Scientist: The site on ComR, an HTH-type transcriptional repressor from Nocardiaceae, mixes greasy helical surface with charged side chains. How does a small binder cover the one while satisfying the other?

The target sequence is MLDGMTSPWSVRAARERSETDRHRALLDAAAEVFIERGYAATTVAAITARAGVSRATMYVYFASKDEIFHALATRVRDEFLAAQEPDLTDSDPREMLRATIESFAEAVLHAGPLLRLIEERGTVDPRIGELAAEISERPIRRFTRYLDREHRAGTITPAAPVRVVAETVGYALTRGILDRRADPPPARARYLEQMRRIAETLLGLRPAAENSA

The starting minibinder is MANLFDGLSDEEKFALFAAMRARAEYLRERRRNGDPDDDFWDLDDLLDEYDRFEEAFEREEAER

In silico complex, binder last:
Amino acid sequence: MLDGMTSPWSVRAARERSETDRHRALLDAAAEVFIERGYAATTVAAITARAGVSRATMYVYFASKDEIFHALATRVRDEFLAAQEPDLTDSDPREMLRATIESFAEAVLHAGPLLRLIEERGTVDPRIGELAAEISERPIRRFTRYLDREHRAGTITPAAPVRVVAETVGYALTRGILDRRADPPPARARYLEQMRRIAETLLGLRPAAENSA
Amino acid sequence: MANLFDGLSDEEKFALFAAMRARAEYLRERRRNGDPDDDFWDLDDLLDEYDRFEEAFEREEAER
Repeated sequence: MLDGMTSPWSVRAARERSETDRHRALLDAAAEVFIERGYAATTVAAITARAGVSRATMYVYFASKDEIFHALATRVRDEFLAAQEPDLTDSDPREMLRATIESFAEAVLHAGPLLRLIEERGTVDPRIGELAAEISERPIRRFTRYLDREHRAGTITPAAPVRVVAETVGYALTRGILDRRADPPPARARYLEQMRRIAETLLGLRPAAENSA
Repeated sequence: MANLFDGLSDEEKFALFAAMRARAEYLRERRRNGDPDDDFWDLDDLLDEYDRFEEAFEREEAER
């Protein structure tokens, strides 16, 4: 079953896995170098040294630093959007809001410094700019559609158009979590609580004290 | 007159206003660069809403 039993289709599968591993290793190394040095100071040589491969090997996968960064930004976009697909069929708006804020904050922490780099590079490279826009806008569209449904159903009473709430809170979460990435966990938790309280108020989910009799 | 800022502490109001200004600037830049079709809102309409809320904040601060 091992070496002496390998068939042509087993050899192809093993080669494809090795190339996939090499591609992933290059992107992981690139992420580290871009975070350490920023886009402008990163070189192909630095990436290949970090990945432990030759430049010739790297050029099998990517034509340039720009293409490496585009592939990395694409991966970040995909991972970021996938992390924010919680089940929004729950009819409890307060719980849904909490889950949405927590999920978004975790995705921001996971993507970390790469979000800032993607945003910065997007100002000069339109392909990266579209990825940055997707990261910034698609979770907000999804959340806005949910809030529109709840508003039409009468389960929330927004003080502002739900898109303004979603746009504003989503931006605040992104900037605030990135700015507090190195802060102690209690400071980040306090910020999240502040944002949740603001969102609850704007959506007519506060004050809970009026419901006690 | 209930308004957007009722029920928020002063710190929360400032945080909300700062976030609103920063997001509006992002959206203005997006409009200048050509925004794809937005199923929910025209960017012009959305930015008009931001302008209204910024004016409301400024009015409330003046009445302190």

Colleague: It lays two helices and their adjoining loops across the site. All structures and binding outcomes here are computational predictions, presumably reasonable but not measured. The binder has 64 residues, so higher residue numbers belong to the target.

Scientist: The first round changes Glu11 to Arg, Leu43 to Tyr, Tyr50 to Trp and Phe53 to Tyr. What happens?

Colleague: It scores far below the start, with no reliable placement. Tyr50 originally touches target Val164 and hydrogen-bonds to Thr168. Trp lacks that hydroxyl, though any of these mutations could be responsible.

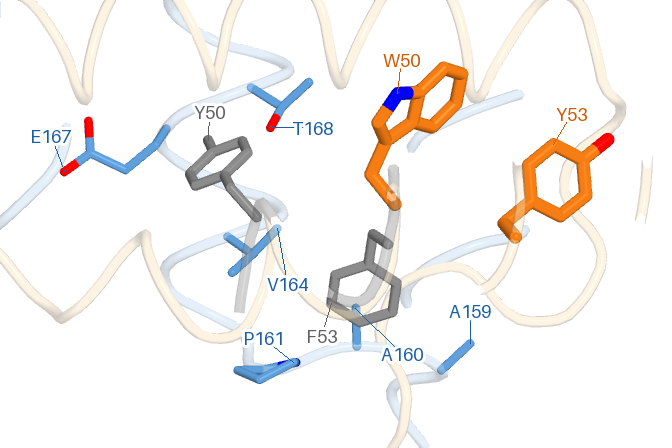
Tyr50 to Trp and Phe53 to Tyr near target Val164 and Thr168, overlaid on the earlier pose, with old side chains gray, new ones orange and target residues blue. These views use one predicted model apiece and draw its polar contacts as dashes; some don't hold up in repeat predictions, and the text doesn't count them.

Scientist: What about Arg30 to Ala, Trp41 to Tyr, Leu46 to Phe and Glu54 to Ile?

Colleague: Predicted binding is greatly reduced, and the pose is uncertain. Ala cannot keep Arg30's salt bridge to target Glu137, and Phe adds bulk where Leu46 meets Arg163 and Glu167.

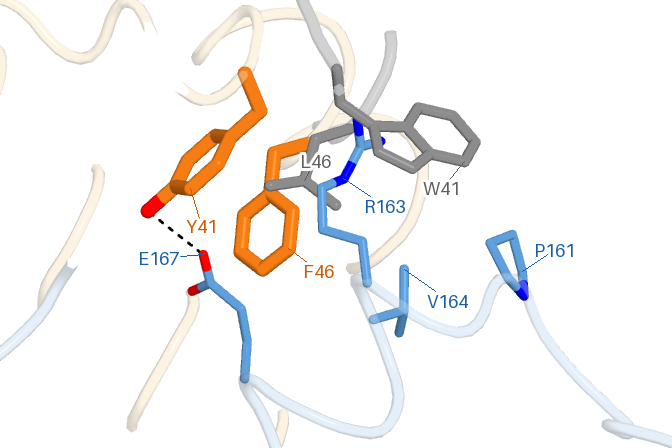
Leu46 to Phe and Trp41 to Tyr near target Arg163 and Glu167.

Scientist: And Leu8 to Val, Phe40 to Tyr, Leu43 to Tyr and Leu46 to Val?

Colleague: That comes out far behind in the prediction, without a dependable pose. The shorter valines may fail to reach target Ile198 and Thr201 from position 8, or Arg163 and Glu167 from position 46.

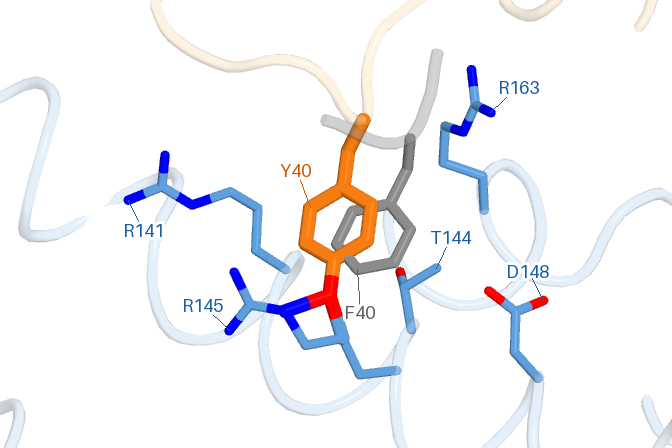
Phe40 to Tyr near target Arg141.

Scientist: Next is Ala15 to Ile with Ala56 to Gln.

Colleague: The pair is predicted to improve binding, and this variant becomes the working design. Ala15 only grazes the target, whereas Ile rests against Ile198, and Leu16 gains contact with Thr168. Gln56 makes no lasting contact, so extra hydrophobic burial at 15 is the likelier cause, though it isn't isolated.

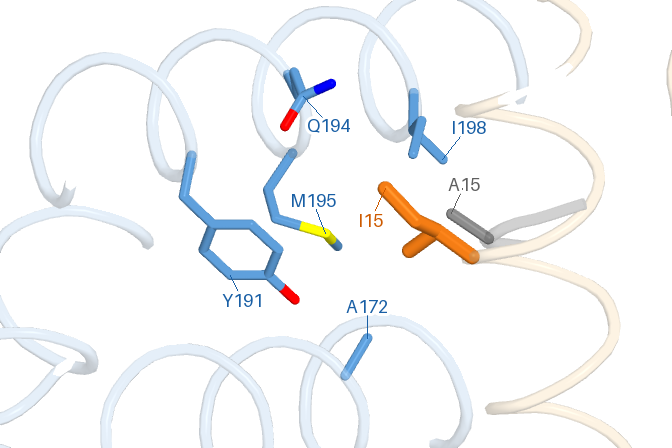
Ala15 to Ile near target Tyr191 and Ile198.

Scientist: How about Ala18 to His and Arg23 to Leu?

Colleague: They score below the working design. Leu23 still touches target Glu167 and Tyr171, but loses arginine's salt bridge to Glu167 and hydrogen bond to Ser136. Position 18 stays off the interface, which suggests those polar bonds matter.

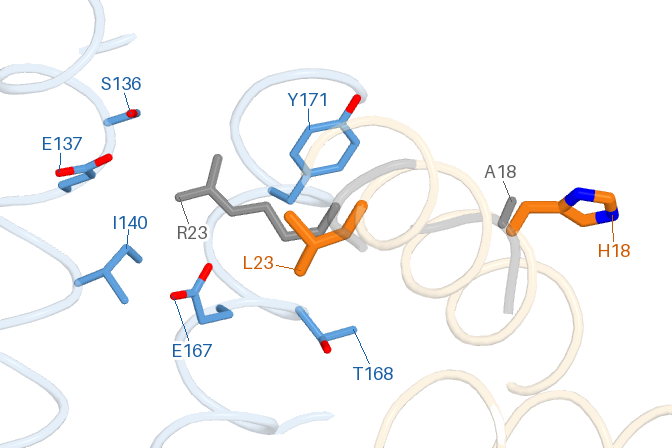
Arg23 to Leu and Ala18 to His with target Ser136, Glu167 and Tyr171.

Scientist: What do Gly7 to Gln, Leu8 to Met, Glu11 to Lys and Tyr26 to Phe do?

Colleague: They are predicted to destabilize the complex. Gln7 gains a backbone hydrogen bond to target Arg206, and Met8 keeps leucine's partners. But Lys11 loses the hydrogen bond to Gln194 and Phe26 the one to Glu137, perhaps outweighing the gain.

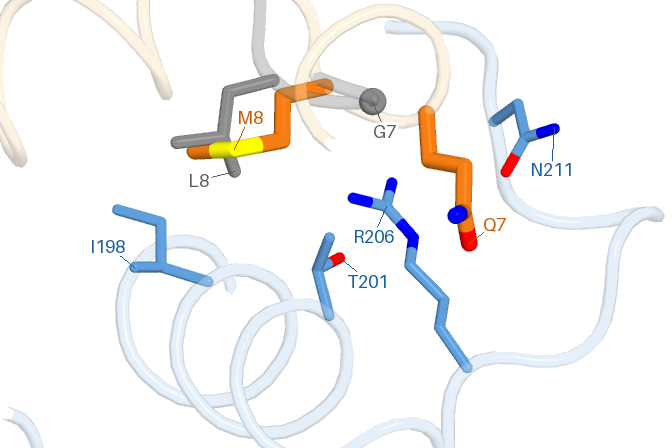
Leu8 to Met and Gly7 to Gln near target Ile198, Thr201 and Arg206.

Scientist: Then Ala19 to Phe, Arg30 to Leu, Phe40 to Trp and Tyr50 to Trp?

Colleague: Predicted binding falls sharply. Phe19 reaches beyond target Ala172 to Tyr171 and Arg175, but the binder shifts. Leu30 has no salt bridge to Glu137, and Trp50 leaves Val164 and Thr168 for Leu202. The larger rings may not fit the earlier arrangement.

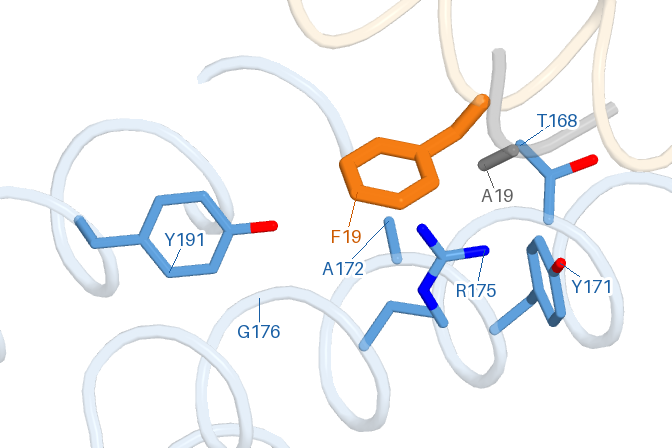
Ala19 to Phe near target Tyr171, Ala172 and Arg175.

Scientist: Take Glu11 to Asp, Ala19 to Leu, Arg30 to Phe and Phe53 to Asn.

Colleague: This scores far below the working design, with no clear docking position. Asp11 may be too short to bond with target Gln194, Phe30 cannot pair with Glu137, and Asn53 brings a polar amide to nonpolar Ala160 and Pro161.

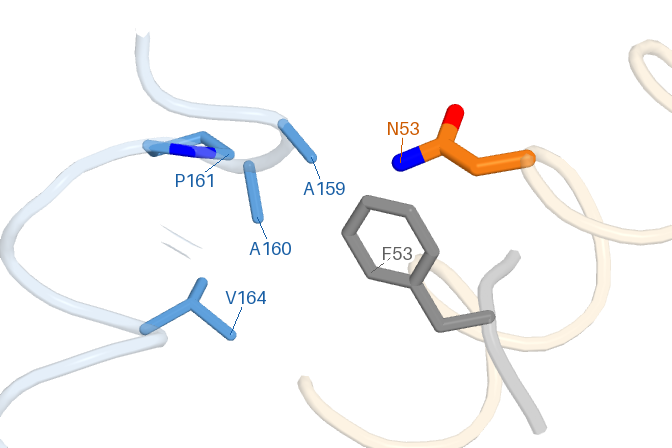
Phe53 to Asn near target Ala160 and Pro161, overlaid on the earlier pose.

Scientist: What about Glu12 to Leu and Leu27 to His?

Colleague: They are predicted to impair binding severely, leaving the placement unresolved. Glu12 lies against target Ile198 and forms a salt bridge with Arg197, and Leu could replace only the greasy contact. Changing Leu27 beside Glu167 may also contribute.

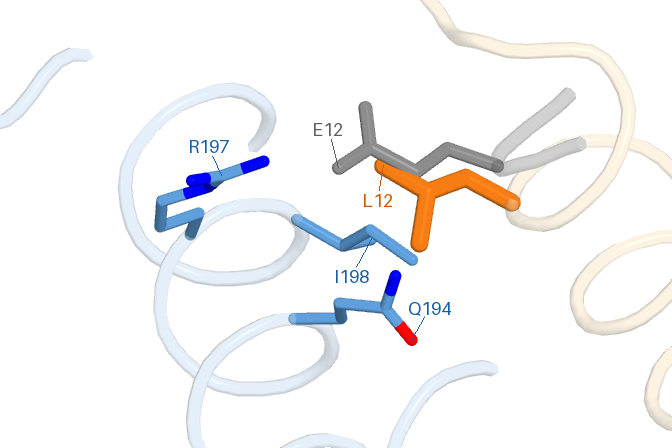
Glu12 to Leu near target Arg197 and Ile198.

Scientist: And Tyr26 to Ser, Leu43 to Glu, Leu46 to Tyr and Glu49 to Gln?

Colleague: The variant comes out behind in the prediction. Tyr46 gains a hydrogen bond to target Thr168, but Ser26 loses the one to Glu137. The binder also moves, separating Tyr50 from Val164, so the new bond may come at its neighbors' expense.

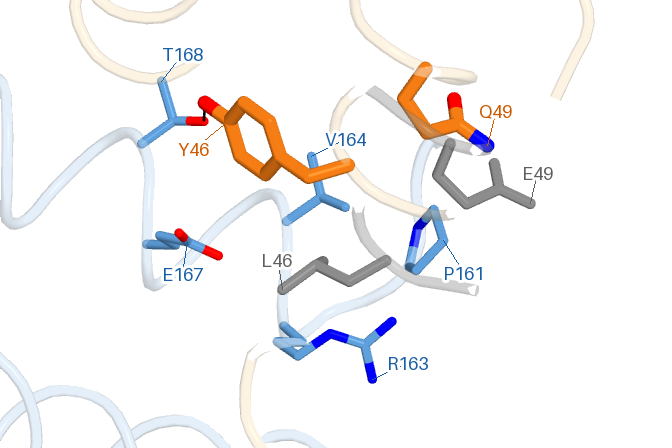
Leu46 to Tyr and Glu49 to Gln near target Pro161, Val164 and Thr168.

Scientist: This round has Met20 to Arg, Ala22 to Leu, Arg23 to Lys and Tyr50 to Phe.

Colleague: Predicted binding is greatly reduced, and no pose is trustworthy. Arg20 puts a charge where methionine meets target Thr168, while Phe50 cannot hydrogen-bond to that threonine. Lys23 keeps the charge but may not reproduce arginine's bonds to Ser136 and Glu167.

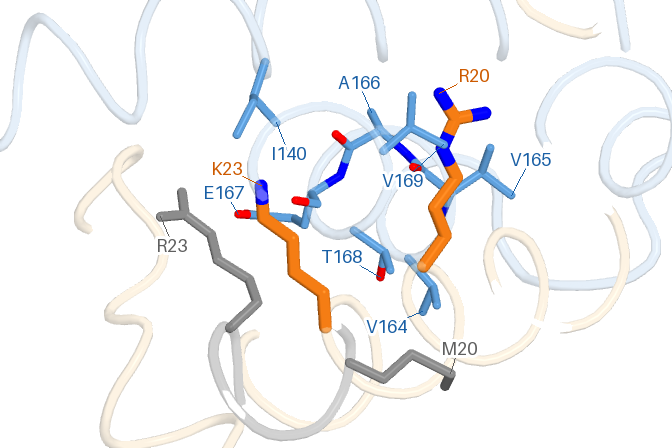
Arg23 to Lys and Met20 to Arg near target Glu167 and Thr168, overlaid on the earlier pose.

Scientist: How do Leu4 to Ala, Arg23 to Phe, Tyr50 to Ser and Phe53 to Ala fare?

Colleague: They score far below the working design, in a shifted pose. Ala4 only brushes the target, Ser50 and Ala53 lose contact, and Phe23 lies against Glu167 without a salt bridge. Both nonpolar coverage and polar pairing shrink.

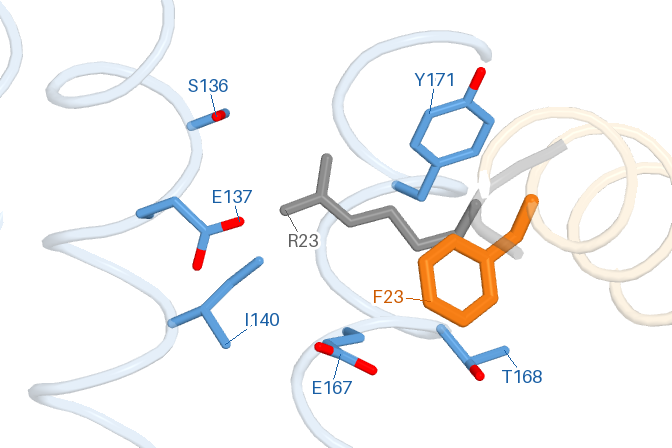
Arg23 to Phe near target Glu167 and Tyr171.

Scientist: And Leu8 to Ala, Leu46 to Val, Tyr50 to Phe and Phe53 to Leu?

Colleague: These are predicted to destabilize the complex strongly, and the new contacts can't be trusted. Every side chain gets smaller, plausibly loosening the fit at target Ile198 and around Val164.

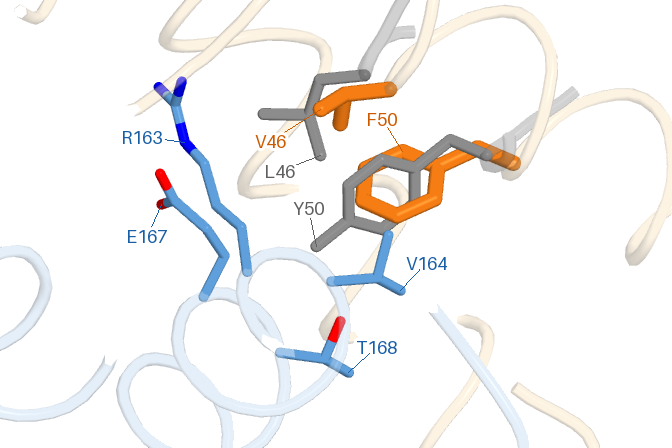
Tyr50 to Phe and Leu46 to Val near target Val164 and Thr168, overlaid on the earlier pose.

Scientist: What of Asp6 to Tyr, Leu8 to Gly, Glu11 to Arg and Asp42 to His?

Colleague: They come out far behind in the prediction, without a credible pose. Gly8 has no side chain to cover target Ile198 and Thr201, and Arg11 reverses the charge of Gln194's partner. Both aspartates are only peripheral contacts.

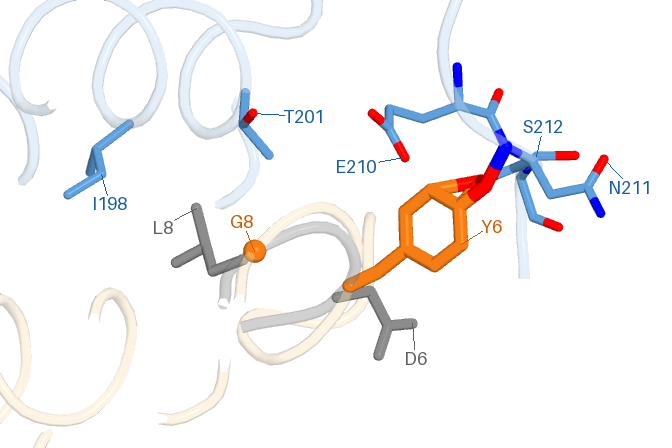
Asp6 to Tyr and Leu8 to Gly near target Ile198 and Thr201.

Scientist: Now Trp41 to Tyr, Leu46 to His, Glu49 to Asn and Phe53 to Leu?

Colleague: Predicted binding is improved, and this becomes the working design. His46 keeps leucine's contacts with target Arg163, Val164 and Glu167 and adds a hydrogen bond to Glu167. Tyr41 stays on Arg163, while Asn49 and Leu53 cover less. The binder shifts, bringing Leu8 against Arg197 and costing Arg23 its Ser136 bond. The histidine is a plausible contributor, but the credit belongs to the set.

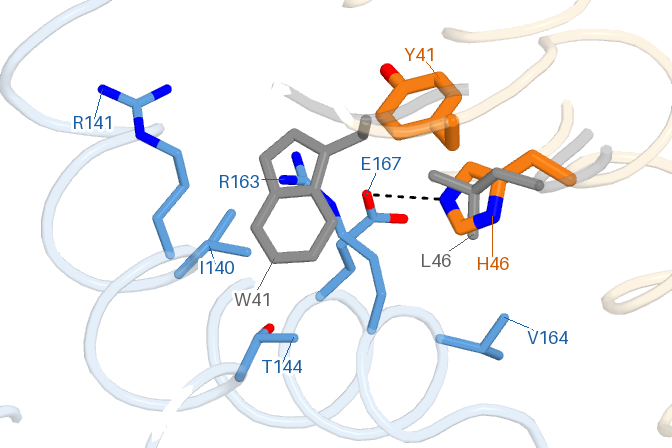
Leu46 to His and Trp41 to Tyr near target Arg163, Val164 and Glu167.

Scientist: From there, what about Leu4 to Ile, Ala19 to Ile, Leu27 to Gln and His46 to Tyr?

Colleague: That scores far below the working design, and its placement is doubtful. Tyr46 may not preserve histidine's bond to target Glu167, and Ile19 may crowd Ala172.

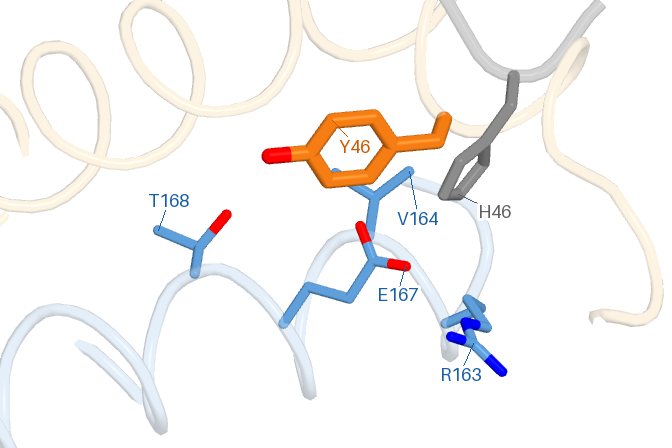
His46 to Tyr near target Glu167, overlaid on the earlier pose.

Scientist: And Ala2 to Glu, Leu4 to Ser, Ala22 to Pro and Tyr50 to Phe?

Colleague: They are predicted to impair binding heavily. Ser4 loses target Ala159, and Phe50 keeps Val164 but drops the hydrogen bond Tyr50 now makes to Glu167. Pro22 still touches Tyr171, although proline tends to disrupt a helix.

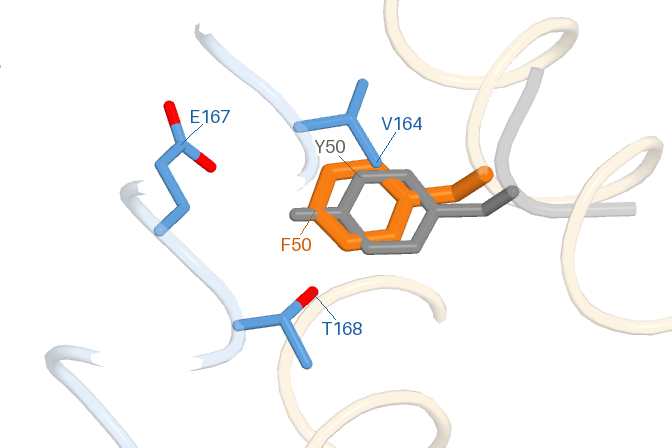
Tyr50 to Phe near target Val164 and Glu167.

Scientist: What happens with Ala2 to Lys, Glu12 to Asn, Arg23 to Ser and Tyr50 to Ile?

Colleague: Predicted binding drops steeply, with no convincing pose. The new side chains cannot form Glu12's salt bridge to target Arg197, Arg23's to Glu167, or Tyr50's hydrogen bond.

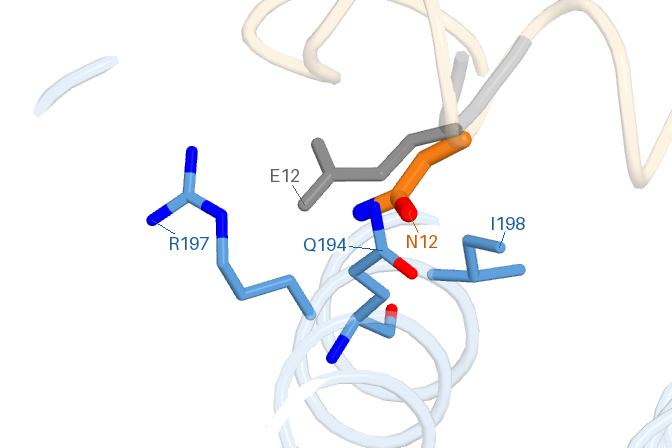
Glu12 to Asn near target Arg197, overlaid on the earlier pose.

Scientist: Which design is best overall?

Colleague: The one combining Ala15 to Ile, Trp41 to Tyr, Leu46 to His, Glu49 to Asn, Phe53 to Leu and Ala56 to Gln. It scores far above the start, with a confidently predicted interface.

Its sequence is MANLFDGLSDEEKFILFAAMRARAEYLRERRRNGDPDDDFYDLDDHLDNYDRLEEQFEREEAER

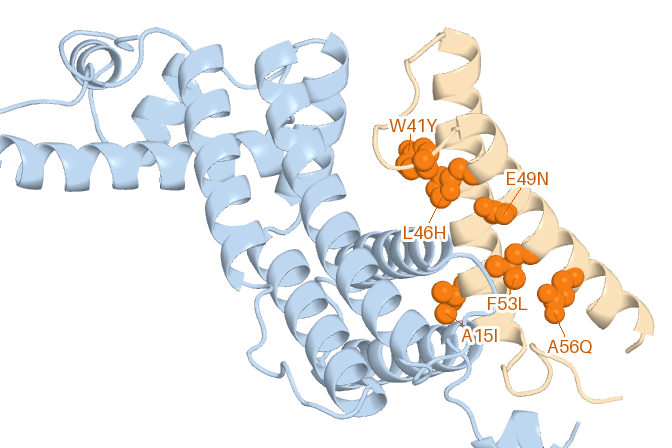
The final complex, with the target pale blue, the binder pale orange and side chains that differ from the start as orange spheres.

Scientist: So what does this target want from a binder?

Colleague: The predictions favor substantial aliphatic side chains at binder positions 4, 8, 15 and 16, covering target Ala159, Tyr191, Ile198, Thr201 and Leu202. They favor Glu11 bonding to Gln194 and Glu12 pairing with Arg197. Target Glu167 is served by Arg23's positive charge and by hydrogen bonds from His46 and Tyr50, which both also cover Val164. Aromatic rings at 40 and 41 lie against Arg141 and Arg163.

The predictions disfavor shrinking Leu4 or Leu8, enlarging Ala19 or replacing Ala22, removing the charge at 12 or 23, and losing the tyrosine at 50. Because the mutations always come in groups, each preference is an inference.